An aspartate on a loop is the most distinctive residue of this site, a negative charge that both helices of the starting binder reached with an arginine. The target is an Activator of Hsp90 ATPase homologue 1/2-like C-terminal domain-containing protein from Alteromonadaceae, and the binder is an 82-residue minibinder. All structures and changes in binding below were computed, not measured.

Target sequence: MSESILIDAIEQTRTFNQPIARVWAAISDPKQVAQWFGERAEYQLVAGSIGYFEWVNTDCAGKYAMRVEKVQAPNYFAWRWMNDTNVPFEINGSTLVEFILTEEGESTELLVRETGFASQKHWQMNTQGWQNELAELVAWLS

Starting binder: QMSEMAQLILRRLPIAQELYPRKVAADAAAIAAGRATPEEQVAMARLRQRMLNRVRQLADFLQQVLAEDNEERRRQGLPPIQ

Predicted structure:
């Protein structure tokens, strides 16, 4: 068995001219997540909850199983999710997504970090994906 | 040869290009049939814009990846890929 190639984390940062409670709701409430991150999100906001994100009418449409890993309102929310559609959640093959919120005066800084990639291709696609989805989040909070 | 990433994008781009006009037509039909509330029409328009943005994103990404592939081919003394 070969050792895995080390693949760096994805880390992207956005600053919002919004209070932390507003940004927290946008990234943690599945009804709001569905407005900027795909078209549907279903999970309970509690560690251990298994659910999914769904994209529709796109080249990569389908349900991506996820598990909520940690919820520390309003500063930290983490989940793991699958790289392929319509398969059950498994820790092996999942990546970890972390949302870290920090108050900066009257603004809020969001750091999104994704780790655990086994494939450079997966890393590259998700890097582009986060750039696009965070632009949608900016629009949602405008 | 063309990288795995370029091959992946080339498989996905035509799908995205086909899906967009299908969504446009489906939304228009639903609206014409009175099967969409004003709120649903706003959501339809937002999704259409996201689908169009996805087509543009994939096209731009392909261009970037092919340029990187061709730079590597030039260093190896190979002709560029179209």
């Amino acid at each position: 068995m070969s050792e895995s190639i080390l693949i760096d984390a994805i880390e992207q940062t956005r600053t919002f001219n919004q209070p932390i409670a507003r940004v927290w709701a946008a990234i943690s409430d599945p009804k709001q997540v569905a407005q900027w991150f795909g078209e549907r999100a279903e999970y309970q906001l509690v560690a251990g909850s298994i659910g999914y994100f769904e994209w529709v009418n796109t080249d990569c449409a389908g349900k991506y199983a996820m598990r909520v890993e940690k919820v520390q309102a309003p500063n930290y929310f983490a989940w793991r999710w699958m790289n392929d559609t319509n398969v059950p959640f498994e820790i092996n093959g999942s990546t970890l997504v972390e949302f870290i919120l920090t108050e900066e005066g009257e603004s809020t800084e969001l750091l999104v970090r994704e780790t655990g990639f086994a494939s450079q291709k997966h890393w590259q696609m998700n890097t582009q994906g986060w750039q696009n989805e965070l632009a949608e989040l900016v629009a949602w909070l405008s | 040869q063309m990288s795995e990433m370029a091959q992946l994008i080339l498989r996905r781009l035509p799908i995205a290009q086909e899906l967009y006009p299908r969504k446009v037509a489906a939304d228009a039909a639903a609206i014409a049939a009175g099967r969409a509330t004003p709120e649903e029409q706003v959501a339809m328009a937002r999704l259409r814009q996201r689908m169009l943005n996805r087509v543009r994103q994939l096209a731009d990404f392909l261009q970037q990846v092919l340029a990187e592939d061709n730079e590597e081919r030039r260093r190896q003394g190979l002709p560029p890929i179209q």

That aspartate is Asp59, and the binder's arginines were Arg12 on helix 1 and Arg54 on helix 2. Binder Ile15, Leu19 and Met51 lined the same loop, while Leu47 and Arg50 met the target's Glu39. Binder Met5, Leu8, Gln57 and Phe61 lay along the helical target surface from Lys121 to Asn132. Each variant was made from the parent, meaning the best design at that point, and every replacement was in the binder.

## Variant 1: L8M+R54Q

Once L8M+R54Q was made, the binder was predicted to grip the target far more loosely than the parent. Leu8 had rested against target Lys121 and Met125, and Arg54 had paired with target Asp59. No reliable complex emerged. Methionine stays hydrophobic whereas glutamine gives up the charge, so I'd suspect the lost salt bridge first.

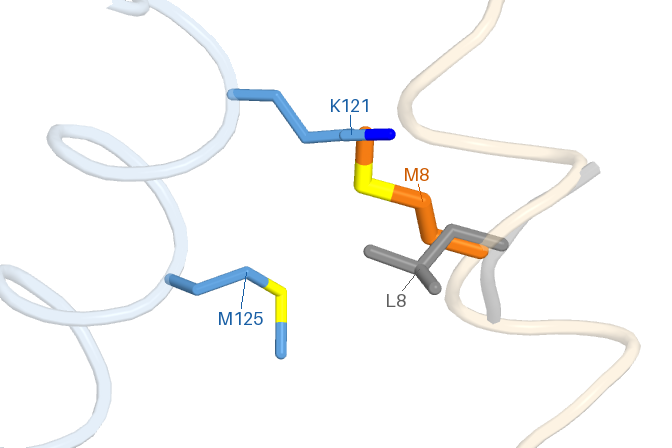
L8M overlaid on the parent's pose, with the old side chain gray, the new one orange, and target Lys121 and Met125 blue. These views use one predicted model apiece and draw its polar contacts as dashes; the text follows the consensus of the predictions, so the two can differ.

## Variant 2: R46M+L47A

What R46M+L47A did to predicted binding was weaken it sharply. On helix 2, Arg46 had grazed target Gln35, Glu136 and Trp140, and Leu47 had leaned on target Glu39. The variant could not be placed with confidence. Losing either a positive charge or side-chain bulk beside this acidic patch could have been responsible.

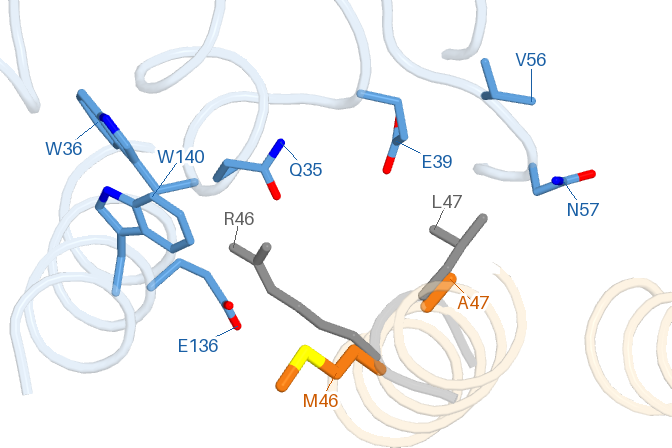
R46M+L47A on the parent's pose, near target Gln35, Glu39, Glu136 and Trp140.

## Variant 3: R12Y+K23Q

The R12Y+K23Q variant was expected to bind far less strongly, and its position on the target was uncertain. Lys23 had only brushed target Asn57, but Arg12 had formed a salt bridge with target Asp59. Tyrosine can donate a hydrogen bond but cannot balance a carboxylate's charge, making it the likelier culprit.

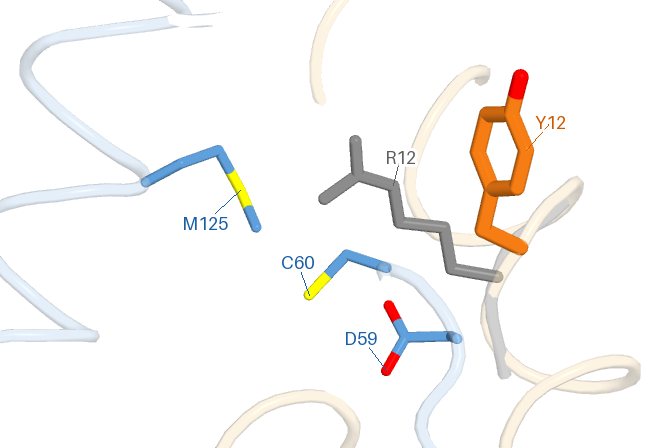
R12Y on the parent's pose, beside target Asp59, Cys60 and Met125.

## Variant 4: R46A+R50E

With R46A+R50E included, the binder was predicted to underperform the parent badly. Arg50 had hydrogen-bonded to the target backbone at Gly38, paired with Glu39 and touched Glu136. No convincing binding mode remained. A glutamate among those acids would probably be repelled, and removing Arg46 took away a neighbouring positive charge too.

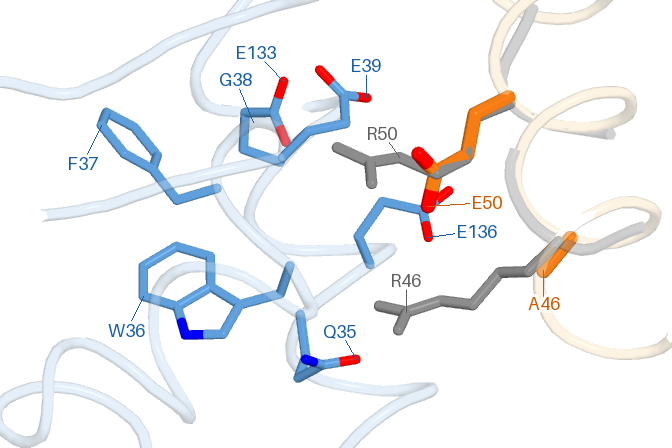
R46A+R50E on the parent's pose, with target Gly38, Glu39, Glu133 and Glu136.

## Variant 5: M5F+L47H

Against the target, the modelled M5F+L47H form performed far worse than the parent and gave no dependable complex. Met5 had nestled among target Lys121, Gln124 and Met125, where a rigid ring may fit less easily than an aliphatic chain. Histidine also replaced the leucine facing target Glu39, so the blame could not be assigned.

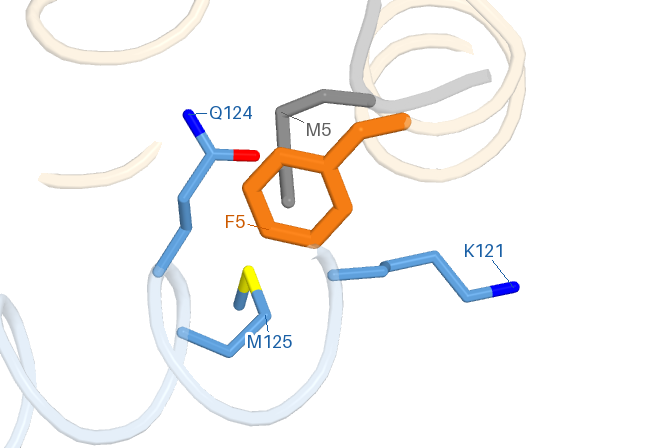
M5F on the parent's pose, against target Lys121, Gln124 and Met125.

## Variant 6: L19Q+K23E

So here was the deal with L19Q+K23E: it was predicted to bind much worse. Leu19 had covered target Asn57 and Thr58, with Lys23 at the fringe, and the variant found no clear seat. Glutamine may have made a poorer cover for the loop, while glutamate added negative charge near an already acidic surface.

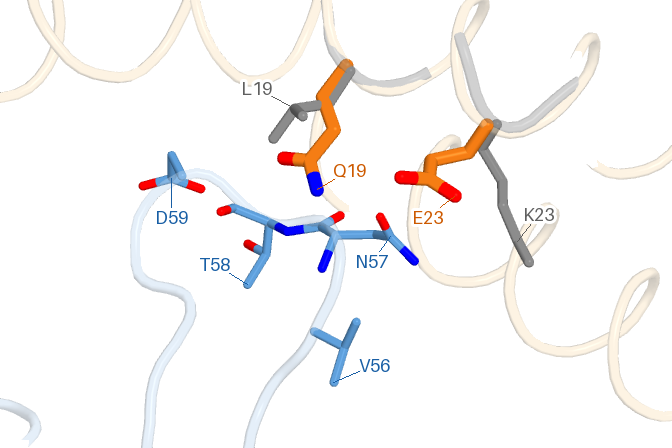
L19Q+K23E on the parent's pose, along target Val56, Asn57, Thr58 and Asp59.

## Variant 7: L19A+L47K

Once L19A+L47K was in, the computed grip was looser than the parent's. Alanine offers little to replace leucine's contact with target Asn57 and Thr58. Lys47 could in principle pair with target Glu39, which Leu47 had touched, but the structure was too uncertain to support that.

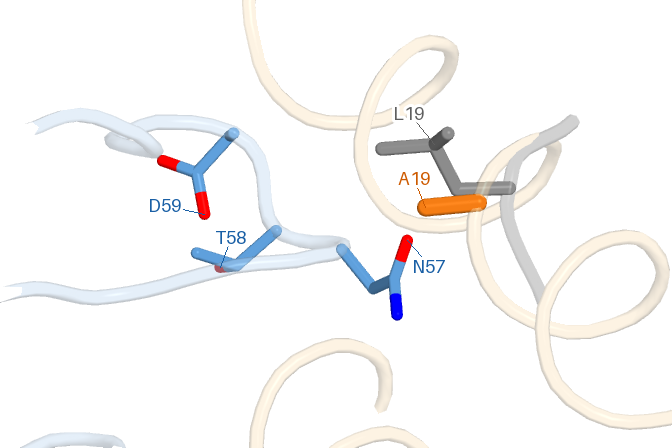
L19A beside target Asn57, Thr58 and Asp59.

## Variant 8: R50H+Q57E

The predicted effect of R50H+Q57E was to weaken binding greatly, leaving no trustworthy arrangement. Histidine is shorter than arginine and mostly neutral, so it probably could not keep Arg50's links to target Gly38 and Glu39. Meanwhile Gln57, which had lain against target Asn132, became an acid.

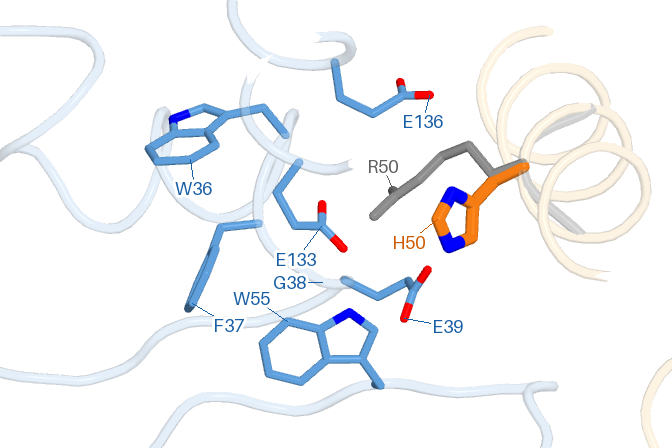
R50H on the parent's pose, with target Trp36, Gly38, Glu39 and Glu136.

## Variant 9: L47Y+Q57M+Q63P

The L47Y+Q57M+Q63P variant was predicted to bind far more strongly, and it became the parent. The binder shifted, and Met57 lay against target Met125 and Gln128, whereas Gln57 had met Asn132. Tyr47 lost leucine's contact with target Glu39 without finding a steady partner, and position 63 had none before or after.

Elsewhere, binder Ile9 reached target Met125, Arg11 paired with target Asp84, and Met5 traded target Gln124 for His122. Binder Arg50 and Met51 stopped resting on target Glu136 and Asn57, respectively. A flexible hydrophobic chain against the target helix is a plausible source of the gain, but no replacement was tested alone, and proline can reshape a helix without touching the target.

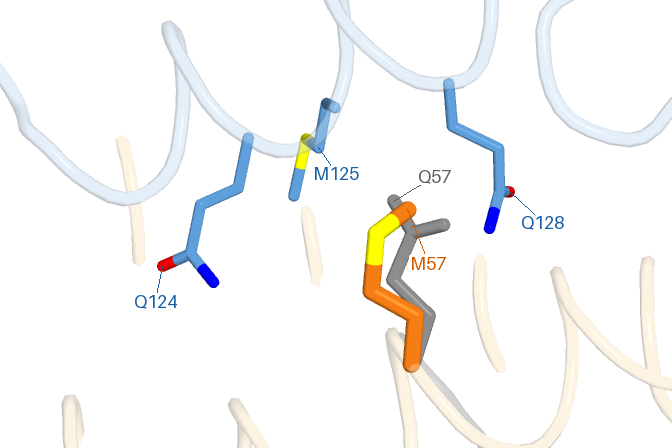
Q57M with the old binder laid onto the new pose, near target Gln124, Met125 and Gln128.

## Variant 10: M5L+I15S+M44Q

Carrying M5L+I15S+M44Q, the binder was expected to fall far short of the parent. It docked differently. Leu5 kept none of Met5's contacts with target Lys121, His122 and Met125, and Ser15 hydrogen-bonded to target Glu11, whereas Ile15 had sat against Asp59. Position 44 stayed out of contact. Losing isoleucine's cover over the loop may have let the binder wander; new hydrogen bonds are no guarantee of a better interface.

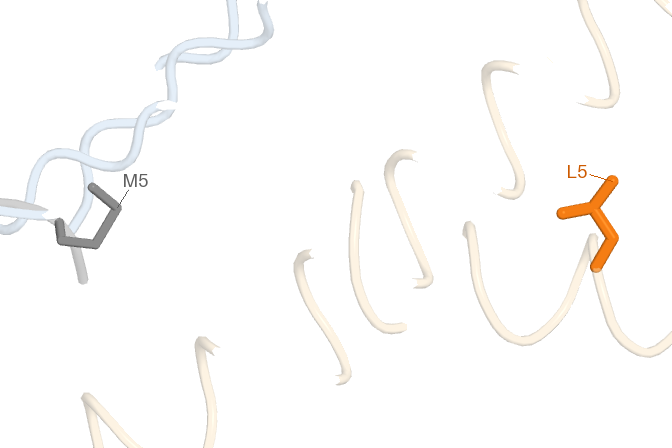
M5L with the old binder laid onto the new pose, and no target residue close enough to draw.

## Variant 11: I9V+R54M

The I9V+R54M form performed far worse than the parent in the prediction, with no settled placement. Valine shortened the side chain touching target Met125. Methionine kept much of Arg54's length but could not form its salt bridge to target Asp59, which suggests that bulk alone was not enough there.

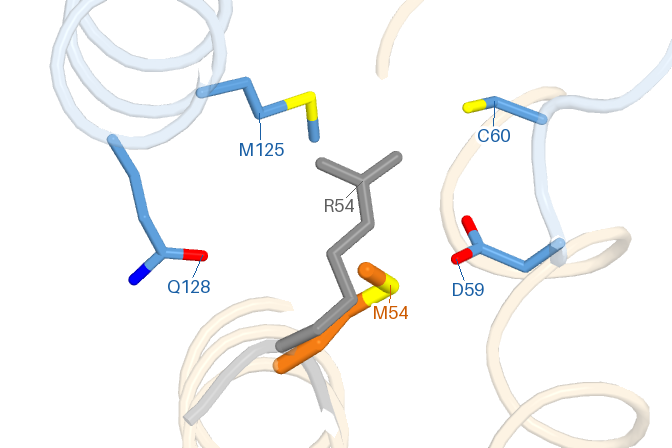
R54M on the parent's pose, with target Asp59, Cys60, Met125 and Gln128.

## Variant 12: I9L+R12M

The story with I9L+R12M was much worse predicted binding. Leu9 retained the contact with target Met125. In this parent, Arg12 had touched target Asp59 and Cys60, hydrogen-bonded to Tyr64 and paired with Asp84; Met12 merely lay against target Asp59 and Met125. The binder shifted and also lost Arg11's bridge to target Asp84. New contacts with target Asn57, Gln124 and Trp140 apparently did not repay those polar losses.

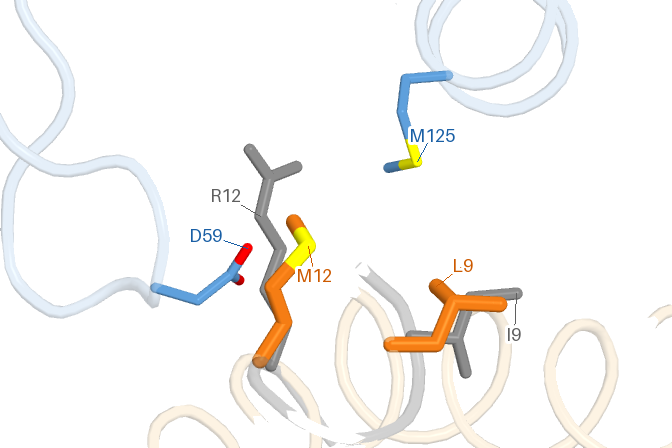
I9L+R12M with the old binder laid onto the new pose, beside target Asp59 and Met125.

## Variant 13: R11M+R54D

Once R11M+R54D was made, the modelled hold on the target was far looser than the parent's, and no credible complex formed. The replacements removed the partners of target Asp84 and Asp59, respectively. Asp54 would also face a like charge, which probably compounded the loss.

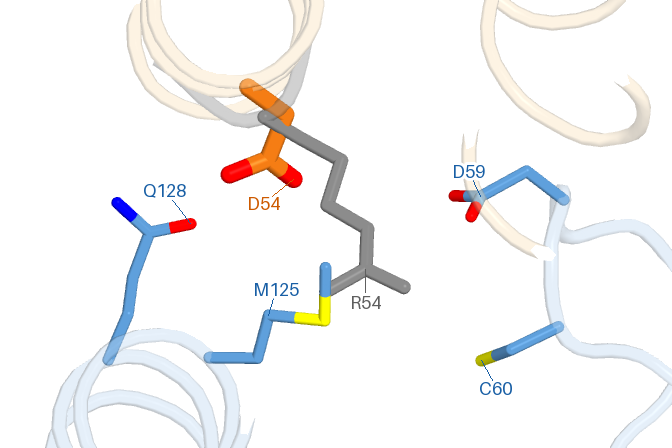
R54D on the parent's pose, with target Asp59, Cys60, Met125 and Gln128.

## Variant 14: L8E+K23N

What L8E+K23N did to predicted binding was strengthen it, making this the new parent. Leu8 had rested on target Met125, while Glu8 only skimmed it and Lys121. Asn23 brushed target Asn57, where Lys23 had lacked a steady contact.

The binder shifted again. Arg12 regained its bridge to target Asp59 and reached Met125, and Met5 returned from target His122 to Gln124. Binder Ile9 and Arg11 let go of target Met125 and Asp84. An acid near target Lys121 makes chemical sense, but such light contacts did not explain the gain by themselves.

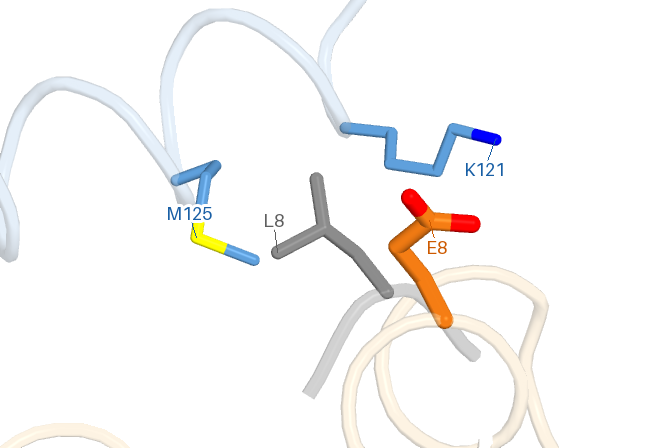
L8E with the old binder laid onto the new pose, near target Lys121 and Met125.

## Variant 15: M5L+N23K

With M5L+N23K included, the binder was predicted to outbind the parent, and both replacements were carried forward. Leu5 touched target Lys121, Gln124 and Met125 just as methionine had, and the restored Lys23 still only grazed target Asn57. Binder Tyr47 gained a hydrogen bond to that asparagine's backbone, while Phe61 lost touch with target Gln124.

Leucine is less flexible than methionine and may cost less to fix in place, though its effect was not isolated. Its success here hints that variant 10 suffered from its other replacements or its different parent.

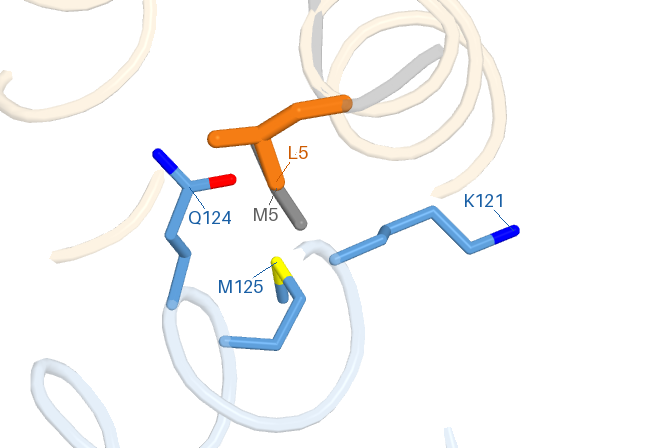
M5L against target Lys121, Gln124 and Met125.

## Variant 16: R46Y+L58K

Against the target, the R46Y+L58K form was computed to perform far worse than the parent, and its docking was unresolved. Arg46 had lain against target Trp140, a pairing that can benefit from cation–π attraction, which tyrosine cannot reproduce. Leu58 had scarcely reached target Asp59 and Met125, so lysine there may instead have disturbed the binder's own packing.

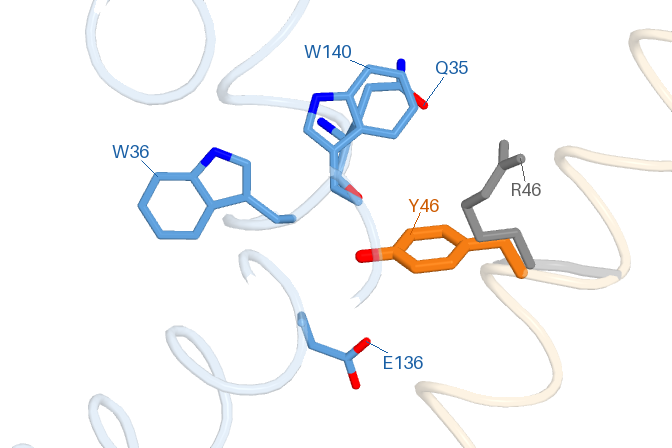
R46Y on the parent's pose, with target Gln35, Trp36, Glu136 and Trp140.

## Variant 17: L5W+R46L

The L5W+R46L variant was expected to bind far less strongly, and it had no well-defined position. Tryptophan may have been too large for Leu5's spot among target Lys121, Gln124 and Met125, echoing the earlier phenylalanine. However, the arginine beside target Trp140 was lost at the same time.

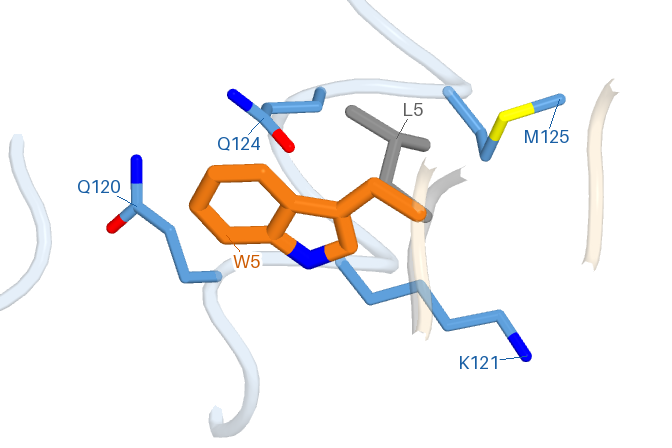
L5W beside target Gln120, Lys121, Gln124 and Met125.

## Variant 18: E4R+M57I

Here was the deal with E4R+M57I: predicted binding was much worse, with no reliable structure to inspect. Glu4 had been just within reach of target Lys121, which arginine might repel. Met57 had stretched across target Gln128 and Asn132, and shorter, β-branched isoleucine may have suited neither that span nor the binder's helix.

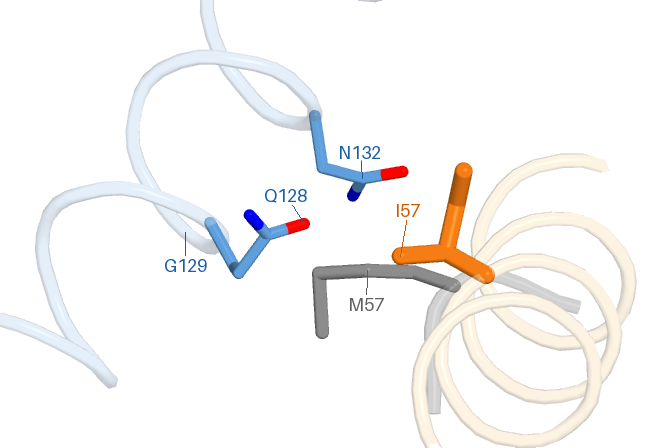
M57I on the parent's pose, near target Gln128, Gly129 and Asn132.

## What this target wants

The best design was variant 15, which differed from the start by M5L+L8E+L47Y+Q57M+Q63P. It was predicted to bind far better than the starting binder, with a confidently modelled interface.

Final binder: QMSELAQEILRRLPIAQELYPRKVAADAAAIAAGRATPEEQVAMARYRQRMLNRVRMLADFLPQVLAEDNEERRRQGLPPIQ

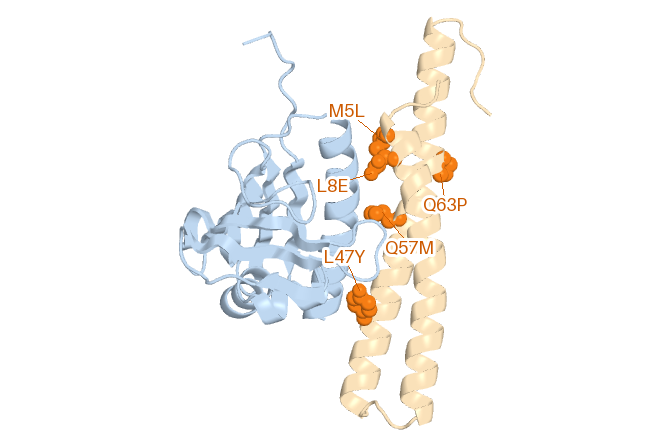
The whole final complex, with the target pale blue, the binder pale orange, and side chains that differ from the start as orange spheres.

The predictions favor arginines facing the target's acidic regions. In the final model, binder Arg12 and Arg54 both formed salt bridges with target Asp59. Binder Arg50 hydrogen-bonded to the target backbone at Ala34, Gln35 and Gly38 and lay against Trp36 and Glu136, while Arg46 rested on target Trp140. Every variant that replaced one of these arginines fared far worse, although each carried a second replacement.

Around the target's Asn57–Asp59 loop, the favored design kept hydrophobic cover from Ile15, Leu19 and Met51, with Tyr47 hydrogen-bonding to target Glu39 and Asn57. Along the target helix, the predictions favor a medium aliphatic chain at binder position 5 and a flexible hydrophobic one at 57, beside Phe61, which was never varied. An acid suited position 8, where Glu8 ended up in a salt bridge with target Lys121.

With the same caution about combined replacements, the predictions argue against aromatic rings at binder position 5, small or polar side chains at 15 and 19, and above all neutralizing or reversing the charges at 12, 46, 50 and 54.